# Changing a nanobody against holo-[acyl-carrier-protein] synthase

We start with a nanobody of 115 residues that has no well-defined seat on its target, holo-[acyl-carrier-protein] synthase from Pseudomonadota. All structures and binding changes here come from a computational model that judges predicted interfaces, and none is measured.

The starting nanobody: QLQLVESGGGLVQAGGSMRLSCAASRNVYSFVAGWHRQAPGKQRELVAKIFLSSLYYADSVKGRFTISRDNTKNTVYLQMNSLKVEDTAVYYCAAHDQSIGESYWGQGTQVTVSS

The target: MIYGIGTDLVETSRITRLLEKYGERFARRLLTDEEWPEYAKSMQPAMFLAKRFAAKEALAKAFGTGIRHPVSLSHIGVTHDTLGKPYFKFHPELHTLVQNEGITRHHLSISDELNLACAFVILEK

Computed backbone of the complex, before any changes:
Amino acid sequence: MIYGIGTDLVETSRITRLLEKYGERFARRLLTDEEWPEYAKSMQPAMFLAKRFAAKEALAKAFGTGIRHPVSLSHIGVTHDTLGKPYFKFHPELHTLVQNEGITRHHLSISDELNLACAFVILEK
Amino acid sequence: QLQLVESGGGLVQAGGSMRLSCAASRNVYSFVAGWHRQAPGKQRELVAKIFLSSLYYADSVKGRFTISRDNTKNTVYLQMNSLKVEDTAVYYCAAHDQSIGESYWGQGTQVTVSS
């Protein structure tokens, strides 16, 4: 049974403007410590951040809360399996919300085209 | 359209220093700039990257190499210190324009480190 769905679109130009305005502090706020090494070596940092921002926003929409505690950027990690499929890794506080809401499974898909990133999230109960 | 021209390569003794320059045909301030290298029989690898205030270095060069840029000269630099024979490679300058998703490469400059 579907608990919620979320989708989000992020242009790399929005990310580039945020990086120009706030510098590295923007990326530090968006990414978890576990995500940082991959970001640091990326030759496409704006697209990298656009994908992560879209994924985390889509998750927040699937919860129905938007980005607010405990569904916060620092509580949402994005990683990949050996086939390159993305999935979420939740901070313990967010995991508690997941359990309390009866959410048993999630699905994450990320796509990009040129200067646009898209993420789609399904939460199952 | 962007052209990148590397210079500063050549022969150097192990333990020595060398500075590579990458002259861009126009301003690349908003681009992701980097240096890659390809040793004989090896794959091309990212050595160093600069984007706004963010820097990256491969583990093999960390502490020995420094990437920098001078936006008034449209030039990206790689300062290479404490050079090792293993650093021998063709070094390529690269710039990536994130607004259009295009990458630009220079022709490469040979760095040879002799023992």
């Amino acid at each position: 049974m579907i608990y919620g769905i979320g989708t989000d679109l992020v242009e790399t130009s929005r990310i580039t403007r945020l990086l120009e305005k706030y510098g590295e502090r923007f990326a530090r706020r968006l990414l978890t410590d576990e995500e940082w090494p991959e970001y640091a070596k990326s030759m496409q940092p704006a697209m990298f951040l656009a994908k992560r921002f879209a994924a985390k926003e889509a998750l927040a929409k699937a919860f129905g809360t938007g980005i607010r505690h405990p569904v916060s950027l620092s509580h949402i990690g994005v990683t990949h399996d050996t086939l390159g499929k993305p999935y979420f890794k939740f901070h313990p506080e967010l995991h508690t919300l997941v359990q309390n809401e009866g959410i048993t499974r999630h699905h994450l898909s990320i796509s990009d085209e040129l200067n646009l990133a898209c993420a789609f999230v399904i939460l199952e109960k | 359209q962007l052209q990148l021209v590397e210079s500063g390569g050549g022969l150097v003794q192990a333990g020595g220093s060398m500075r590579l320059s990458c002259a861009a045909s126009r301003n690349v301030y908003s681009f992701v700039a980097g240096w890659h290298r390809q040793a004989p029989g090896k794959q091309r690898e990212l050595v160093a990257k600069i984007f706004l205030s963010s820097l990256y270095y491969a583990d093999s060069v960390k502490g020995r190499f420094t990437i920098s840029r001078d936006n008034t000269k449209n030039t990206v630099y790689l300062q290479m210190n404490s050079l090792k024979v293993e650093d021998t490679a063709v070094y390529y300058c690269a710039a990536h324009d994130q607004s259009i998703g295009e990458s630009y490469w220079g022709q490469g400059t040979q760095v040879t480190v002799s023992s």

Residues are numbered sequentially along each chain, with no antibody numbering scheme. Each variant is made from the best design so far, the baseline, and compared with it.

1. We begin with Val32Phe, in the nanobody's CDR1 loop. With the starting pose uncertain, we cannot say what the valine touches. The calculation disfavors the change. The variant cannot be placed reliably either, so no contacts explain the result.

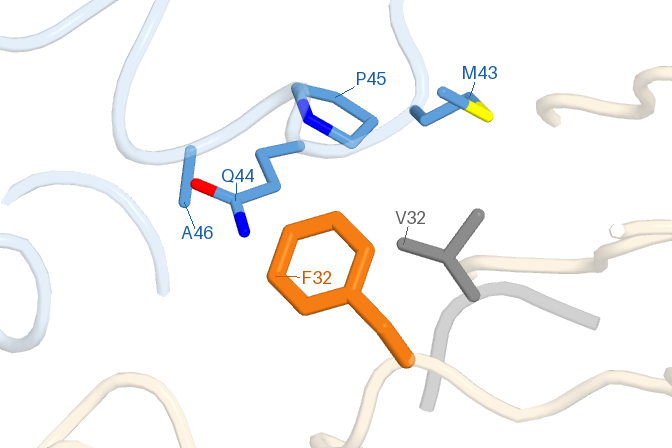
Val32Phe near target Met43, Gln44, Pro45 and Ala46, with the old side chain in gray, the new one in orange and target residues in blue. Each close-up shows one of several predicted models, with close polar atoms joined by dashes; the description keeps to bonds found in a majority of the models.

2. Lys49His replaces a long, positively charged side chain in CDR2 with a shorter ring. The lysine's partners are also unknown at this stage. This change is predicted to impair binding. The pose stays unresolved, leaving the cause open, and we keep the starting design.

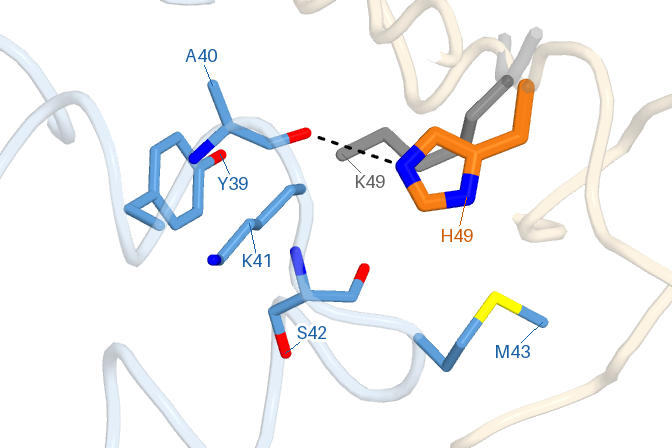
Lys49His beside the target stretch from Tyr39 to Met43.

3. In CDR3, His96Asn swaps a ring with no assignable contacts for a small amide. It is predicted to improve binding, and the variant becomes our baseline. The nanobody now takes a definite pose, with Asn96 against target Met43. Perhaps the smaller polar group lets the loop settle where histidine fits awkwardly.

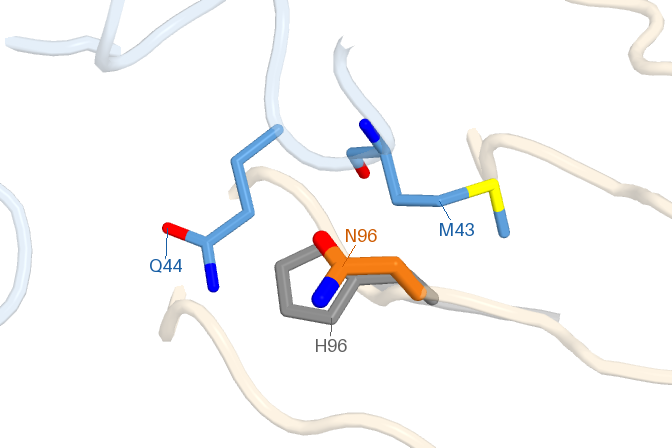
His96Asn with target Met43 and Gln44.

4. Gln98Asn shortens a CDR3 side chain by one carbon. The glutamine hydrogen-bonds to the target backbone at Met43 and Ala46, and lies against Gln44, Pro45 and Ala46. The prediction is that shortening it is harmful. Asparagine still meets Pro45 and bonds to Ala46, but the Met43 bond and Gln44 contact go, as does the contact of nanobody Leu52 with target Glu20. The shorter amide probably cannot span both backbone sites.

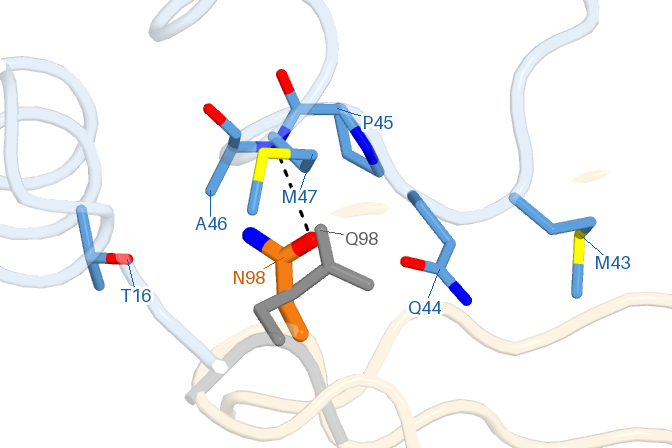
Gln98Asn with target Thr16 and Met43 through Met47.

5. Val32Phe returns, now on the Asn96 baseline, where the valine rests on target Met43 and Pro45. The calculation strongly disfavors it. The nanobody loses its defined pose, which suggests that this hydrophobic spot has room for a compact side chain but not a phenyl ring.

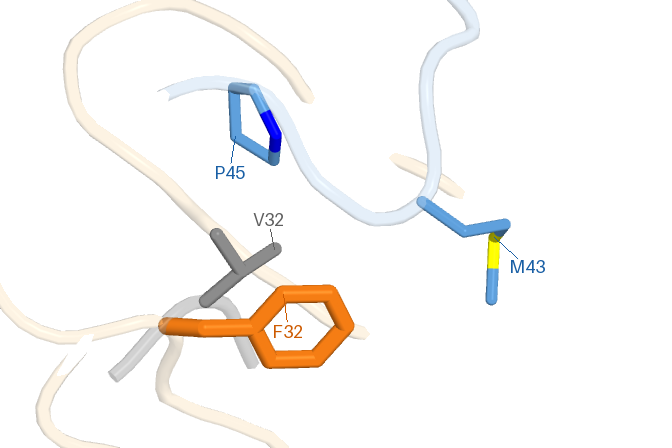
Val32Phe with target Met43 and Pro45.

6. Gln98Ala removes the amide that bonds to the backbone of target Met43 and Ala46, leaving only a methyl group. Binding is predicted to be severely impaired. No reliable pose remains, as we might expect if those hydrogen bonds help anchor CDR3.

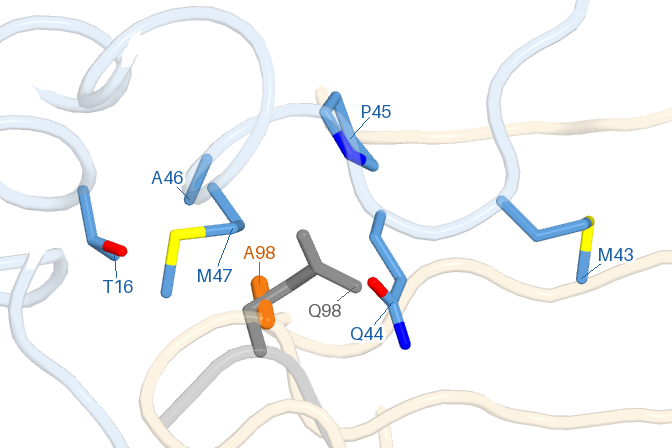
Gln98Ala with target Thr16 and Met43 through Met47.

7. Gln98Arg replaces the same backbone-bonding glutamine with a longer, charged residue. This is predicted to be very harmful, and again the placement becomes uncertain. Arginine can donate hydrogen bonds, but its side chain cannot accept them as an amide does, and it may be too long for the site.

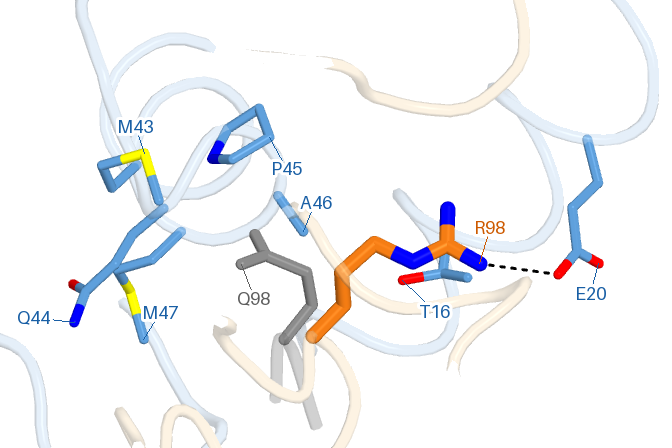
Gln98Arg with target Thr16, Glu20 and Met43 through Met47.

8. Over in CDR2, Phe51Trp enlarges a ring that sits on target Leu19 and Pro45. The change is predicted to be harmless, with no clear gain, so phenylalanine stays. Tryptophan keeps both partners and adds Ala46, while nanobody Leu52 loses touch with target Leu19 and Glu20. The gain and the losses may simply cancel.

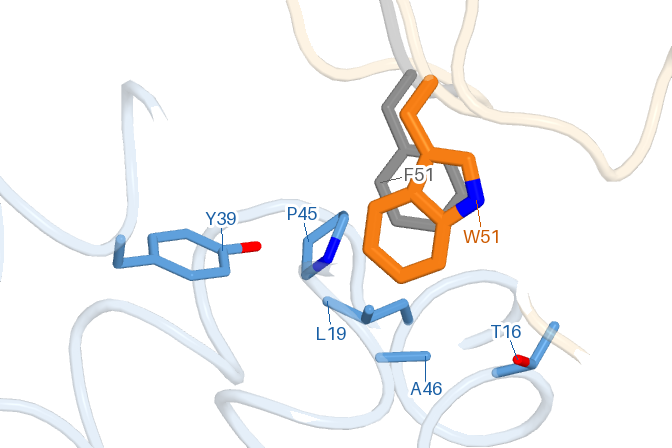
Phe51Trp among target Thr16, Leu19, Tyr39, Pro45 and Ala46.

9. Ser99Tyr puts a large ring in CDR3, where serine only grazes target Thr12 and Asn115. The calculation favors it, and Tyr99 joins Asn96 in the baseline. The tyrosine lies along a target helix, against Ser13, Thr16 and Arg17, and hydrogen-bonds to Glu20, while its backbone bonds to Thr12. Nanobody Gln98 also gains contact with target Thr16, including a hydrogen bond from its own backbone. The likely benefit is that CDR3 now grips this helix as well as the segment around Met43.

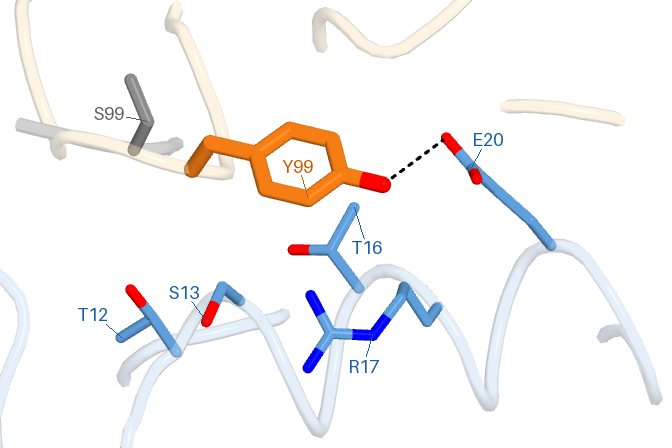
Ser99Tyr with target Thr12, Ser13, Thr16, Arg17 and Glu20.

10. Ser30Gly removes a CDR1 side chain that just brushes target Glu20. It is predicted to impair binding. Glycine makes no consistent contact with the target. So faint a lost contact hardly explains the result, and added loop flexibility may contribute.

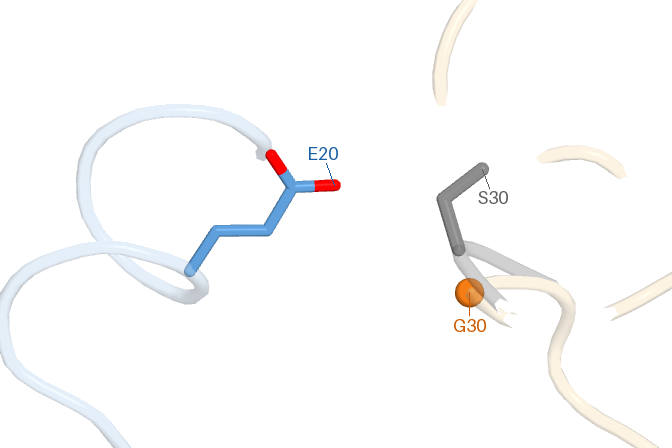
Ser30Gly with target Glu20.

11. Phe51Leu trades the ring on target Leu19 and Pro45 for a smaller, branched hydrophobic group. This variant is heavily disfavored by the calculation and has no dependable pose. Since tryptophan is tolerated here, the patch seems to call for a broad aromatic face, beyond mere hydrophobicity.

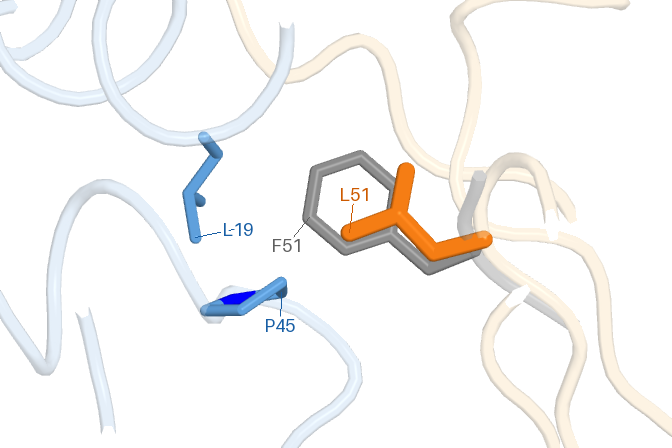
Phe51Leu with target Leu19 and Pro45.

12. We meet Gln98Asn again, this time beside Tyr99. The glutamine now engages target Thr16 in addition to touching Gln44, Pro45 and Ala46 and bonding to the backbone of Met43 and Ala46. The predicted harm is large. Asparagine keeps the bonds to Thr16 and Ala46, but loses the Met43 bond and packs only against Ala46. Elsewhere, nanobody Leu46 picks up target Met43, and nanobody Leu52 lets go of target Glu20. Tyr99 apparently cannot make up for the missing reach.

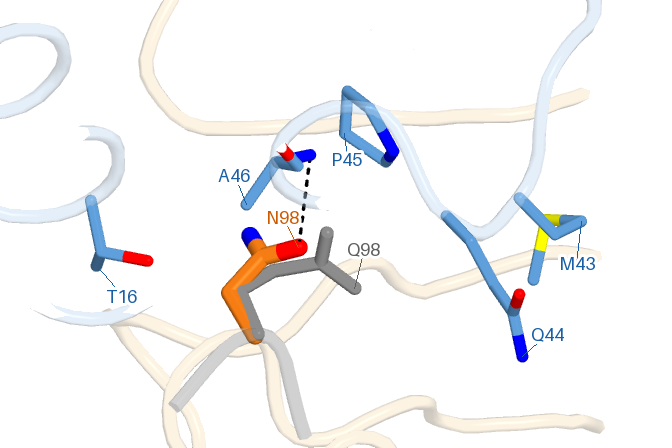
Gln98Asn with target Thr16 and Met43 through Ala46.

13. Asn96His restores the original residue where asparagine leans on target Met43. The reversal is predicted to impair binding sharply. Histidine touches target Gln44 instead, and nanobody Gln98 loses both its hold on Thr16 and its bond to the Met43 backbone. Position 96 thus seems to matter partly through how it positions Gln98.

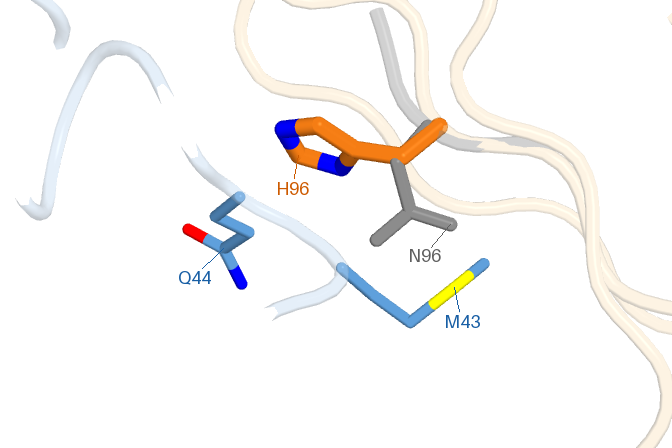
Asn96His with target Met43 and Gln44.

14. Tyr56Lys replaces a CDR2 ring that covers target Ala40 and Lys41. The calculation strongly disfavors this change, and the pose becomes indistinct. Losing the flat packing surface could be responsible, as could bringing a positive charge near the target's lysine; this variant cannot separate the two.

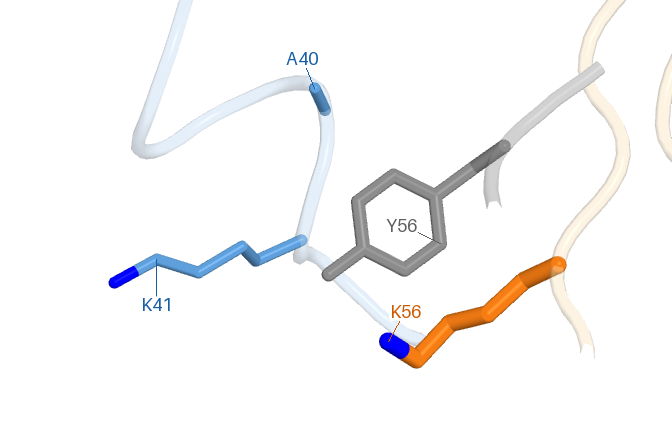
Tyr56Lys with target Ala40 and Lys41.

15. Asn96Leu exchanges the amide against target Met43 for a hydrophobic group of similar shape. It is predicted to be very harmful. We are left without a trustworthy pose to inspect, but taken with histidine, the result suggests that this position needs to be both compact and polar.

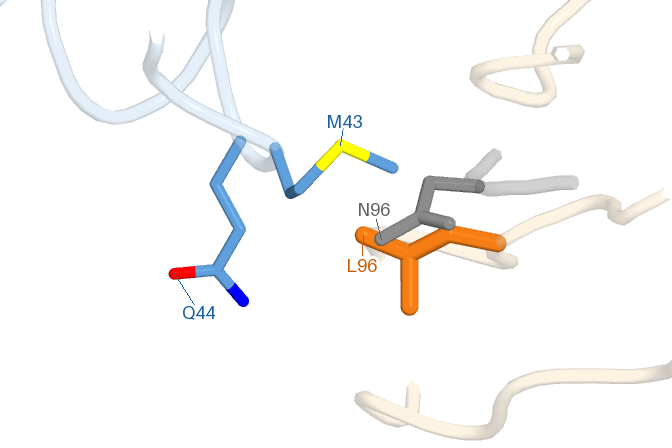
Asn96Leu with target Met43 and Gln44.

16. Phe51Tyr adds a hydroxyl to the ring resting on target Leu19 and Pro45. Binding is predicted to improve, and the variant becomes the baseline. Tyrosine touches the same two residues, so its contacts do not explain the gain. It preserves the aromatic face, and its hydroxyl may suit a partly exposed edge.

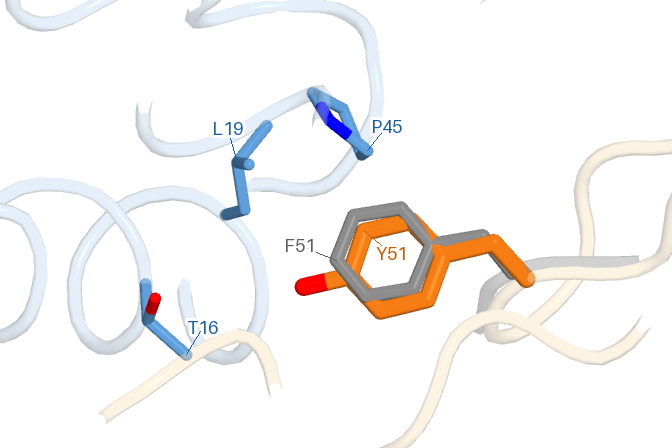
Phe51Tyr with target Thr16, Leu19 and Pro45.

The best design overall is therefore Phe51Tyr + His96Asn + Ser99Tyr. The calculation favors it over the start by a wide margin, although confidence in its predicted interface is only moderate.

Its sequence: QLQLVESGGGLVQAGGSMRLSCAASRNVYSFVAGWHRQAPGKQRELVAKIYLSSLYYADSVKGRFTISRDNTKNTVYLQMNSLKVEDTAVYYCAANDQYIGESYWGQGTQVTVSS

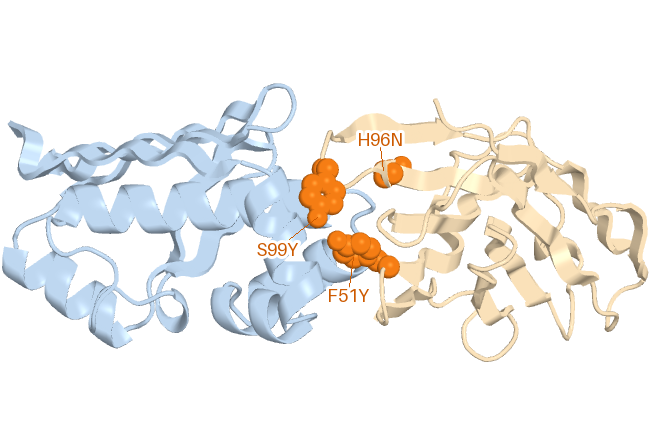
The whole final complex, with the target in pale blue, the nanobody in pale orange and the side chains that differ from the start as orange spheres.

So what does this target want from a binder? The predictions favor a CDR3 that bridges the target's Met43 to Ala46 segment and the helix bearing Thr16. That means a small amide at 96, where asparagine also bonds to the Met43 backbone in the final model. It means glutamine at 98, long enough to reach two backbone sites, and tyrosine at 99, lying along the helix and bonding to Glu20.

Around that core, they favor a compact valine at 32 against target Met43 and Pro45, an aromatic ring at 51, preferably tyrosine, on Leu19 and Pro45, and tyrosine at 56 over Ala40 and Lys41. They also favor keeping nanobody Lys49, which in the final model bonds to the backbone of target Ala40 and Ser42.

The predictions argue against a bulky ring at 32, glycine at 30, histidine at 49, leucine at 51 and lysine at 56. Within CDR3, they disfavor histidine or leucine at 96 and every replacement tried for Gln98, whether shorter or longer.